# Nanobody design against a sulfocyanin-like domain

The target is the sulfocyanin-like C-terminal domain-containing protein from a Gemmatimonadota bacterium.

Target sequence: MRRGGLNGALNFNGFRDGGLTLTVPVGWTVVMHFRNHDGMLPHSAEIIADTHPLPTGPVAPAFPRAFTLRLDQGLISEQTDDLRFIADKGGSYLIFCGVPGHGAAGMWVRFEVSGSVQKPSLAATPAGKP

Starting nanobody, numbered sequentially along the chain: EVQLQASGGGFVQPGGSLRLSCAASGYTFRPLLMGWFRQAPGKEREFVSAIFTFGPGDTYYADSVKGRFTISRDNSKNTVYLQMNSLRAEDTATYYCAPSYVYSGDNYKGGYDYWGQGTQVTVSS

Predicted starting complex, target first:
Amino acid sequence: MRRGGLNGALNFNGFRDGGLTLTVPVGWTVVMHFRNHDGMLPHSAEIIADTHPLPTGPVAPAFPRAFTLRLDQGLISEQTDDLRFIADKGGSYLIFCGVPGHGAAGMWVRFEVSGSVQKPSLAATPAGKP
Amino acid sequence: EVQLQASGGGFVQPGGSLRLSCAASGYTFRPLLMGWFRQAPGKEREFVSAIFTFGPGDTYYADSVKGRFTISRDNSKNTVYLQMNSLRAEDTATYYCAPSYVYSGDNYKGGYDYWGQGTQVTVSS
Repeated sequence: MRRGGLNGALNFNGFRDGGLTLTVPVGWTVVMHFRNHDGMLPHSAEIIADTHPLPTGPVAPAFPRAFTLRLDQGLISEQTDDLRFIADKGGSYLIFCGVPGHGAAGMWVRFEVSGSVQKPSLAATPAGKP
Repeated sequence: EVQLQASGGGFVQPGGSLRLSCAASGYTFRPLLMGWFRQAPGKEREFVSAIFTFGPGDTYYADSVKGRFTISRDNSKNTVYLQMNSLRAEDTATYYCAPSYVYSGDNYKGGYDYWGQGTQVTVSS
């Protein structure tokens, strides 16, 4: 059983508050494999527009099918699901947990769809700032 | 800022083994990869091995060390290890560890801009 504080469980792969940026080229098919590794809290994932203030619960995804099952209720420990979508609109987005309160408490990272890159990339940044 | 301490170097006979450690301390800014590089006198610094700090922990090796060296990590200690077996005279070098905060395409050798102090490995012939 995993142990940690509440904010210690509100992250994607150990990143939160925009501490990671995933960039993909415009027009690529994106498949994200989601697994809830938290022993205590349910979690979900969706791609949303980068807007502020952050939503307090799930909102419409920015791309068709860009969300996990049980977006509002969350998947429980060790459950999995895939997000499968085409990133056909350039811009700045978030990978965001739709379980009420989780995203607003910092469970999100950055997702960029760029017309000026030819290959995907990851970049780690200080949490909370671009 | 991450503080990096490479250690575990020493003098060893050909065919011997050493285990290098790279401890990171003092910071919450997580790198994407940790890499080992080495530099012999009069030569350019060269890539040895790298490991992702998250997920399944994919590893990478220079062709010259594949099958002899193994990189591993202990995230609870913020430490990366390099197990060096079947050492040869040409492995003699100062070994450095470094973080990378970017990963673009399949480039596991780039983005290592900060270097800790190295540790000397000497393989006698």

All structures here were generated by a model, and all effects on binding were predicted from those structures rather than measured.

Step 1. The mutations R30N/L32W were made in CDR1 of the starting nanobody, which served as the first baseline. It had no reliable placement on the target, so neither old residue had identifiable partners. The variant ranked worse. Exchanging a positive charge for a short amide and a leucine for a bulky indole still left the binding site undefined, so there were no contacts to explain the difference. Both mutations were discarded.

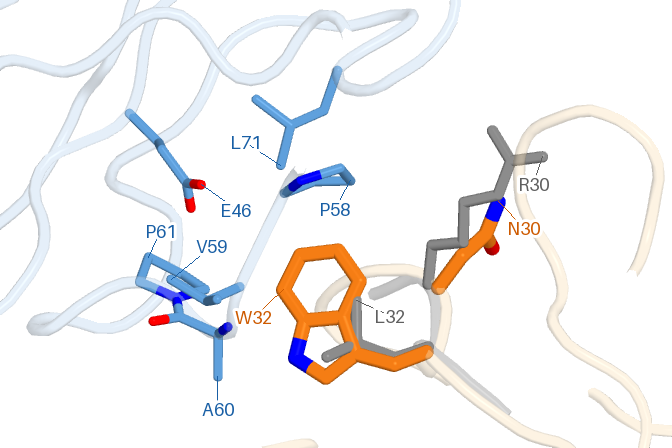
R30N/L32W near target E46, P58, V59 and L71, with old side chains in gray, new ones in orange and target residues in blue. Dashes in these pictures mark polar contacts in a single prediction; the text counts only contacts that most of the models share.

Step 2. L32S/Y101P/S104N/G105Y combined one CDR1 mutation with three in CDR3, again at positions with no established contacts. The result was a predicted loss, and the model still could not place the nanobody with confidence. Adding a proline and removing a glycine may have restricted the shapes open to CDR3, but the four effects could not be separated. The starting design remained the baseline.

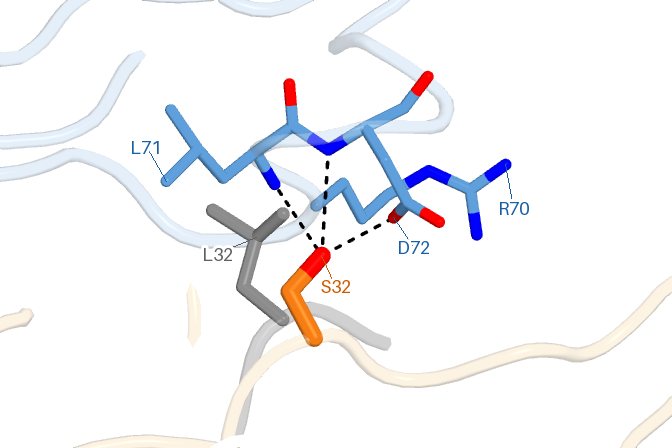
L32S shown with target R70, L71 and D72.

Step 3. V102F put an aromatic ring in place of a small branched side chain in CDR3, where the valine had no known partner. The modelled interface improved. A defined pose emerged, with F102 lying against target S121 and A123, two strand residues near the C terminus. Their small side chains plausibly left room for the ring, which may have helped this version of the loop settle there. The variant became the baseline.

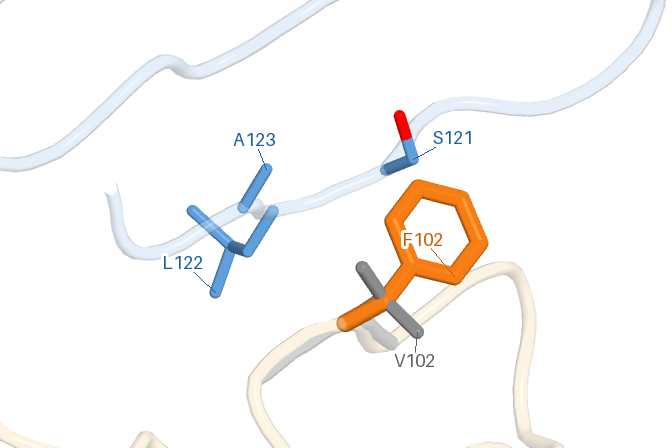
V102F beside target S121, L122 and A123.

Step 4. F29N/Y101W/F102V/S104T changed one CDR1 residue and three in CDR3, including a return to valine at 102. F29 had rested on target A124, T125 and P126, and Y101 had touched A124 and shared a backbone hydrogen bond with it. F102 had covered target S121 and A123, while S104 had touched S121 and hydrogen-bonded to the P120 backbone. Predicted affinity rose, and the pose shifted.

N29 now lay against target F15 and G128, hydrogen-bonded to the backbones of G19 and T125, and made a backbone-to-backbone bond with P126. W101 kept the bond to target A124 and spread across T125 and P126 as well. T104 stayed on target S121, and V102 only grazed L122, so the phenylalanine was dispensable in this combination. Nanobody V2, Y27 and T28 also closed around target P126, although nanobody L32 left A123 and A124. An amide suits exposed backbone and an indole offers a broad packing surface, so both may have contributed, but this step isolated neither. All four mutations were carried forward.

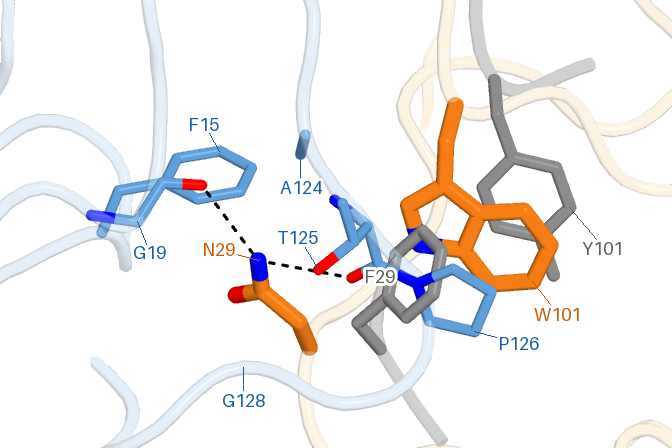
F29N/Y101W with target F15, G19, A124, T125, P126 and G128.

Step 5. F54Y/G55D added a hydroxyl and a negative charge to CDR2. F54 had packed against target N13, and G55 had just brushed R3. The modelled interaction got weaker. Y54 lay on target F15 instead, and D55 found no lasting partner, forming no salt bridge with R3. A few contacts appeared elsewhere, but two hydrogen bonds disappeared, from nanobody R30 to the target N13 backbone and from nanobody G105 to target P120. The altered loop may have nudged its neighbors out of position, through either mutation or both. The baseline was kept.

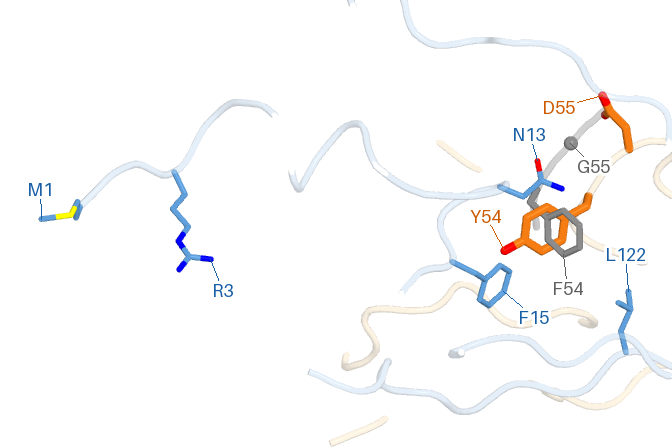
F54Y/G55D with target R3, N13, F15 and L122.

Step 6. T104P introduced a proline into CDR3, where the threonine had been touching target S121. Predicted affinity fell sharply, and the nanobody no longer had a dependable pose. Position 104 lay in a stretch that paired with the target through its backbone, including the bond from neighboring G105 to target P120. Serine and threonine had both fitted there. Proline, with its constrained ring and no amide hydrogen, probably disrupted that strand-like geometry, and T104 was retained.

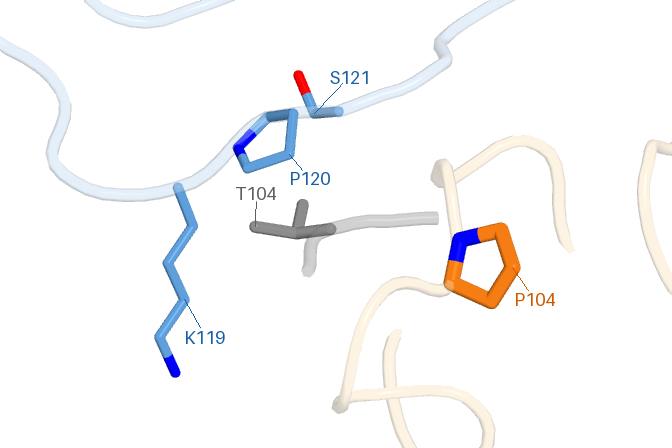
T104P next to target K119, P120 and S121.

Step 7. Y27K replaced a CDR1 tyrosine that had packed on target P126 with a flexible, positively charged residue. The modelled interface deteriorated. K27 made only glancing contact with target A127 and G128. Target P126 also lost its contacts with nanobody V2 and Y114 and its backbone bond to T28, while N29 and L32 gained some packing on target residues 123 to 125. Aromatic rings stack well against proline, and the tyrosine probably helped to organize the whole cluster around P126. The lysine was not adopted.

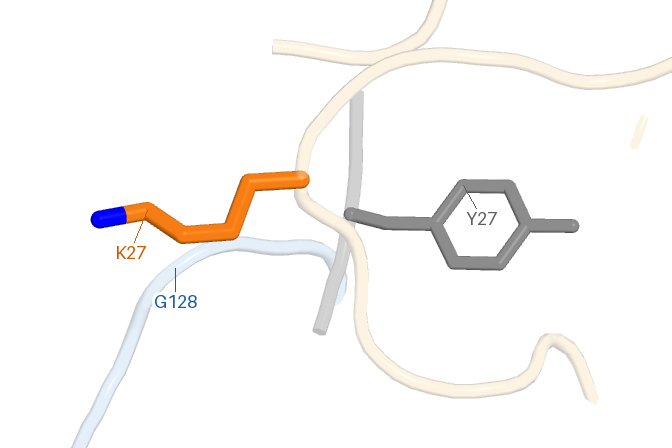
Y27K near target G128.

Step 8. L32I moved the branch point of a CDR1 side chain without changing its size. The leucine had been in contact with target F15 and L122. This variant ranked better and became the baseline. I32 kept target L122, gave up F15, and reached L20 and A123, so that all its partners were hydrophobic strand residues. Because the two isomers are similar in hydrophobicity, the likely explanation was a closer match of shape to this patch.

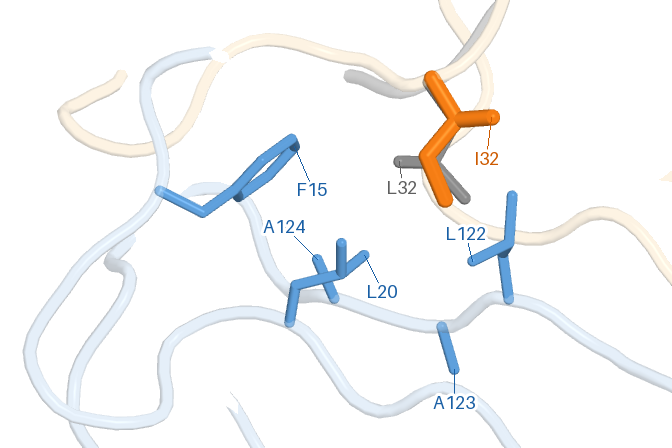
L32I among target F15, L20, L122, A123 and A124.

Step 9. T28I/R30H altered two more CDR1 positions. T28 had shared a backbone bond with target P126 and hydrogen-bonded to the A127 backbone. R30 had bonded to the target N13 backbone while lying over G14 and F15. The pair produced a predicted gain. I28 preserved the bond to target P126 and traded the polar contact with A127 for packing, while H30 reproduced the contacts of the arginine. Isoleucine may have suited the alanine's nonpolar surface, and histidine may have done the arginine's job with less flexibility, but their shares were unknown. Both entered the baseline.

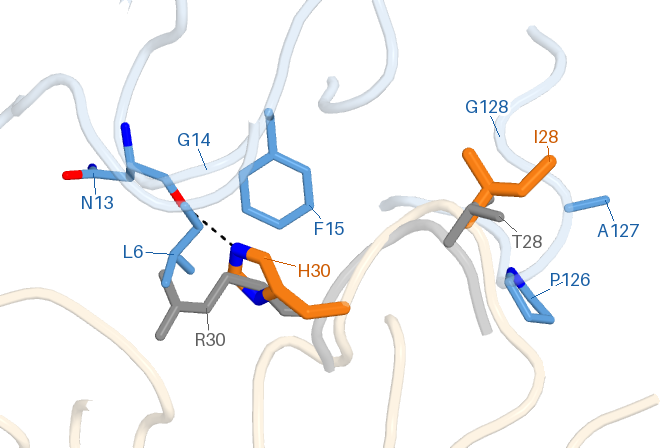
T28I/R30H with target N13, G14, F15, P126 and A127.

Step 10. N29F/I32M/F54T/W101F touched all three CDRs. N29 had supplied hydrogen bonds to target G19, T125 and P126, and I32 had sat on L20, L122 and A123. F54 had covered target N13 and F15, and W101 had extended from A124 to P126. The modelled interaction got much weaker, with no trustworthy pose remaining. The set removed a hydrogen-bonding amide, reshaped an aliphatic contact and shrank or eliminated two aromatic surfaces. Any of these could have mattered, and none was kept.

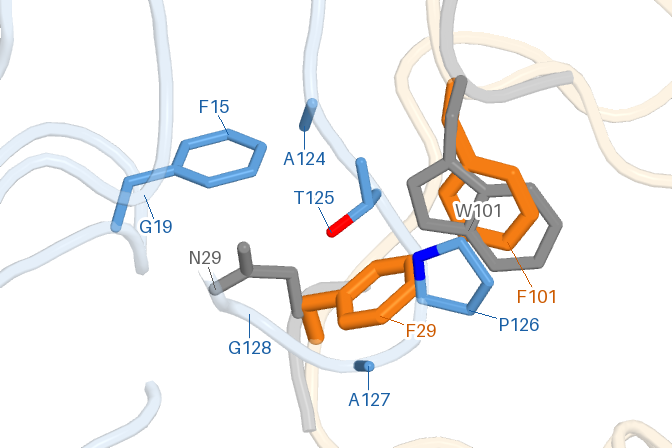
N29F/W101F with target F15, G19, A124, T125 and P126.

Step 11. Y103V shortened a CDR3 residue that had both packed on target L122 and paired with its backbone. The predicted loss was large. V103 retained the backbone bond but no longer packed on the leucine. Farther away, nanobody V2, Y27 and I28 lost their hold on target P126, despite added packing by N29, I32 and W101. Backbone pairing alone thus seemed insufficient here, and the tyrosine ring probably helped set how the nanobody sat along the target strand. Y103 stayed.

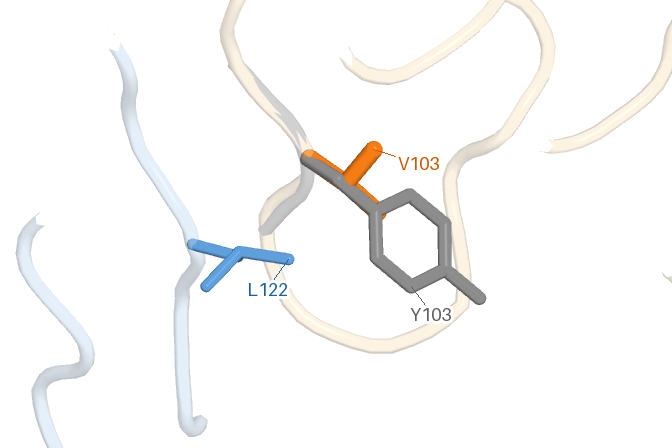
Y103V beside target L122.

Step 12. G105L added a side chain to a CDR3 position that had engaged the target only through a backbone bond with P120. Predicted affinity was essentially unchanged. L105 preserved that bond and packed against the proline, while nanobody T104 switched from target S121 to K119. There was evidently room for a leucine, but the extra contact may have been offset by the adjustment next door. The baseline kept its glycine.

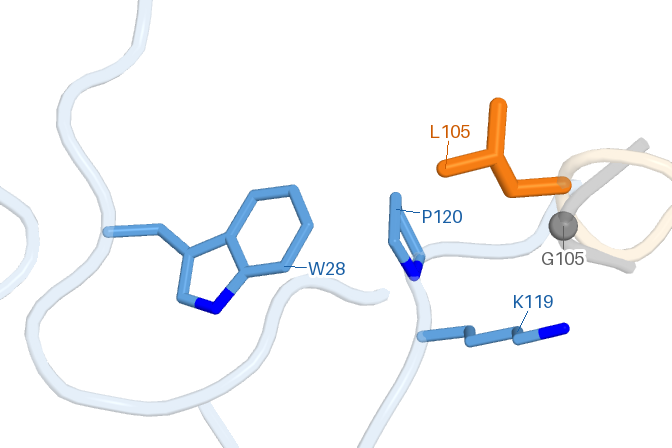
G105L with target W28, K119 and P120.

Step 13. I28L exchanged isomers in CDR1, where the isoleucine had bonded to the backbone of target P126 and packed on A127. The variant ranked about level with the baseline. L28 made the same two contacts. One used only backbone atoms and the other involved a small alanine, which may explain why branching mattered less here than at position 32. I28 was left in place.

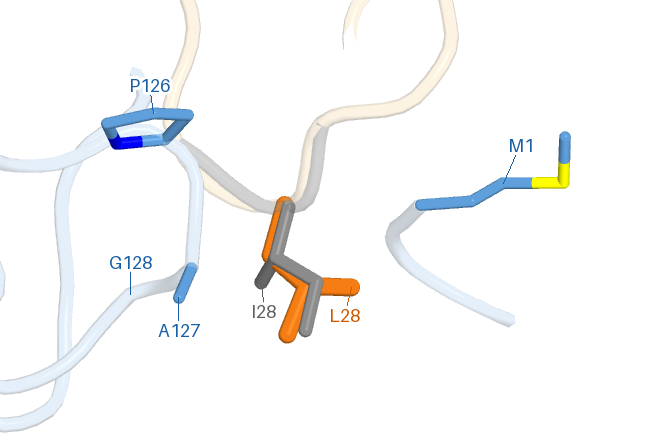
I28L with target P126, A127 and G128.

Step 14. I32V/G105R removed one carbon from the CDR1 residue that contacted target L20, L122 and A123, and placed an arginine at the CDR3 position paired with P120. The modelled interface deteriorated severely, and the pose became uncertain. Valine may have underfilled the hydrophobic patch, or arginine may have been unwelcome near the like charge of target K119. Since leucine had been tolerated at 105, loss of the glycine was an unlikely explanation by itself. Neither mutation was tested alone, and both were dropped.

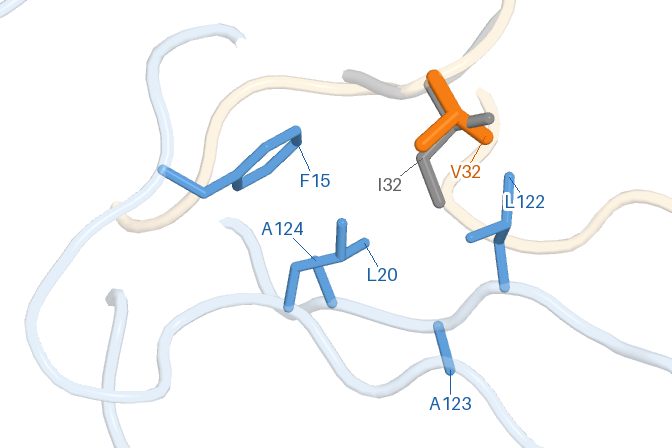
I32V among target F15, L20, L122 and A123.

Step 15. H30M substituted a flexible, nonpolar side chain for the CDR1 histidine that had bonded to the target N13 backbone and rested on G14 and F15. Predicted affinity fell. M30 kept only the contact with target F15. Arginine and histidine can both donate a side-chain hydrogen bond, whereas methionine cannot, suggesting that this target loop called for a donor as well as a packing surface. H30 was retained.

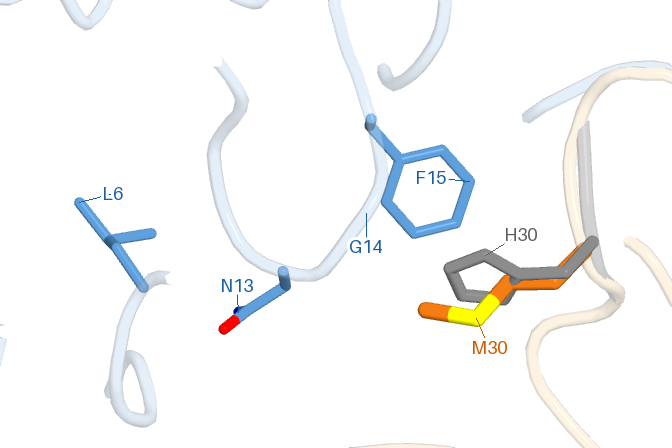
H30M beside target N13, G14 and F15.

Step 16. H30L/I32R/F54E/V102L changed four positions across the CDRs. H30 and F54 had both engaged target N13 and F15, I32 had occupied the patch around L20 and L122, and V102 had lightly touched L122 and A123. The variant ranked far worse and could not be docked with confidence. Leucine at 30 lacked a side-chain donor, and the mutations at 32 and 54 brought charges to largely nonpolar contacts. These were plausible causes, though their individual effects were unresolved. The baseline stood.

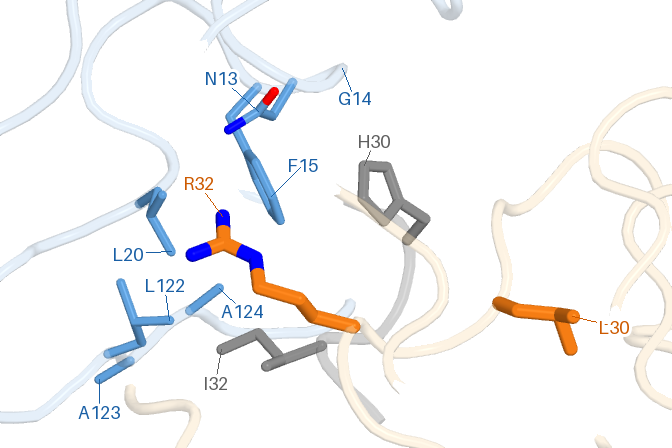
H30L/I32R with target N13, F15, L20, L122 and A123.

Step 17. W101Y restored the original CDR3 tyrosine in place of the tryptophan, which had paired with the backbone of target A124 and packed on A124, T125 and P126. The modelled interaction weakened greatly, and the mutation was rejected. Y101 kept all those contacts and even reached target A127, so its own partners did not explain the loss. However, nanobody V2, Y27 and I28 all disengaged from target P126, while N29 and I32 adjusted their contacts. The larger indole probably supported the arrangement that let CDR1 close around the proline.

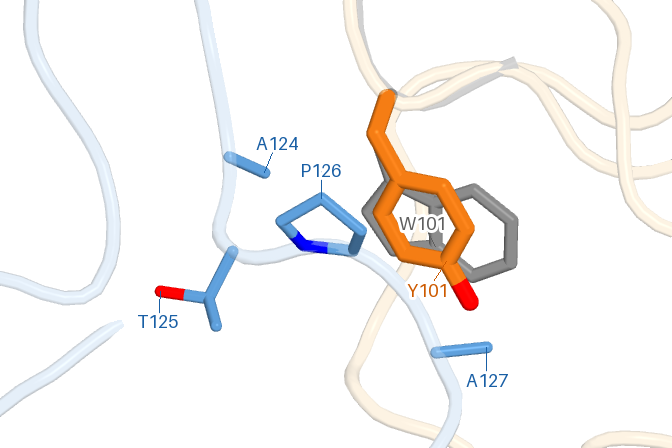
W101Y along target A124, T125, P126 and A127.

The best design overall was the baseline established in step 9, carrying T28I/F29N/R30H/L32I/Y101W/S104T. It ranked far better than the starting nanobody and had a confidently predicted interface.

Final sequence: EVQLQASGGGFVQPGGSLRLSCAASGYINHPILMGWFRQAPGKEREFVSAIFTFGPGDTYYADSVKGRFTISRDNSKNTVYLQMNSLRAEDTATYYCAPSWVYTGDNYKGGYDYWGQGTQVTVSS

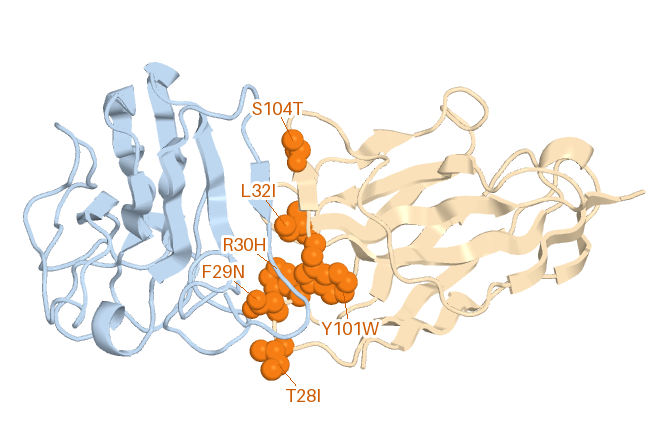
The whole final complex, with the target in pale blue, the nanobody in pale orange and side chains that differ from the start as orange spheres.

The predictions favor a binder that runs alongside the target's C-terminal segment, with CDR3 positions 101, 103 and 105 pairing through their backbones with target A124, L122 and P120. They favor large aromatics on this stretch, tryptophan at 101 and tyrosine at 103, and a small residue such as threonine at 104. Position 105 accepts glycine or leucine.

In CDR1, the modelled interface is best served by tyrosine at 27, joining framework V2 against target P126, and by isoleucine or leucine at 28. It also favors a hydrogen-bond donor such as histidine at 30 for the target N13 backbone, and isoleucine at 32 for the L20, L122 and A123 patch. N29, which bridges target G19 and T125, and F54, which covers target N13 and F15, belong to the preferred arrangement, although neither was varied alone.

The predictions argue against proline at 104, smaller side chains at 101 or 103, lysine at 27 and methionine at 30. Charges at 32, 54, 55 or 105 are suspect, but were tried only in combinations. Above all, the predictions favor preserving the cluster around target P126, whose disruption repeatedly accompanied a predicted loss even when new contacts formed elsewhere.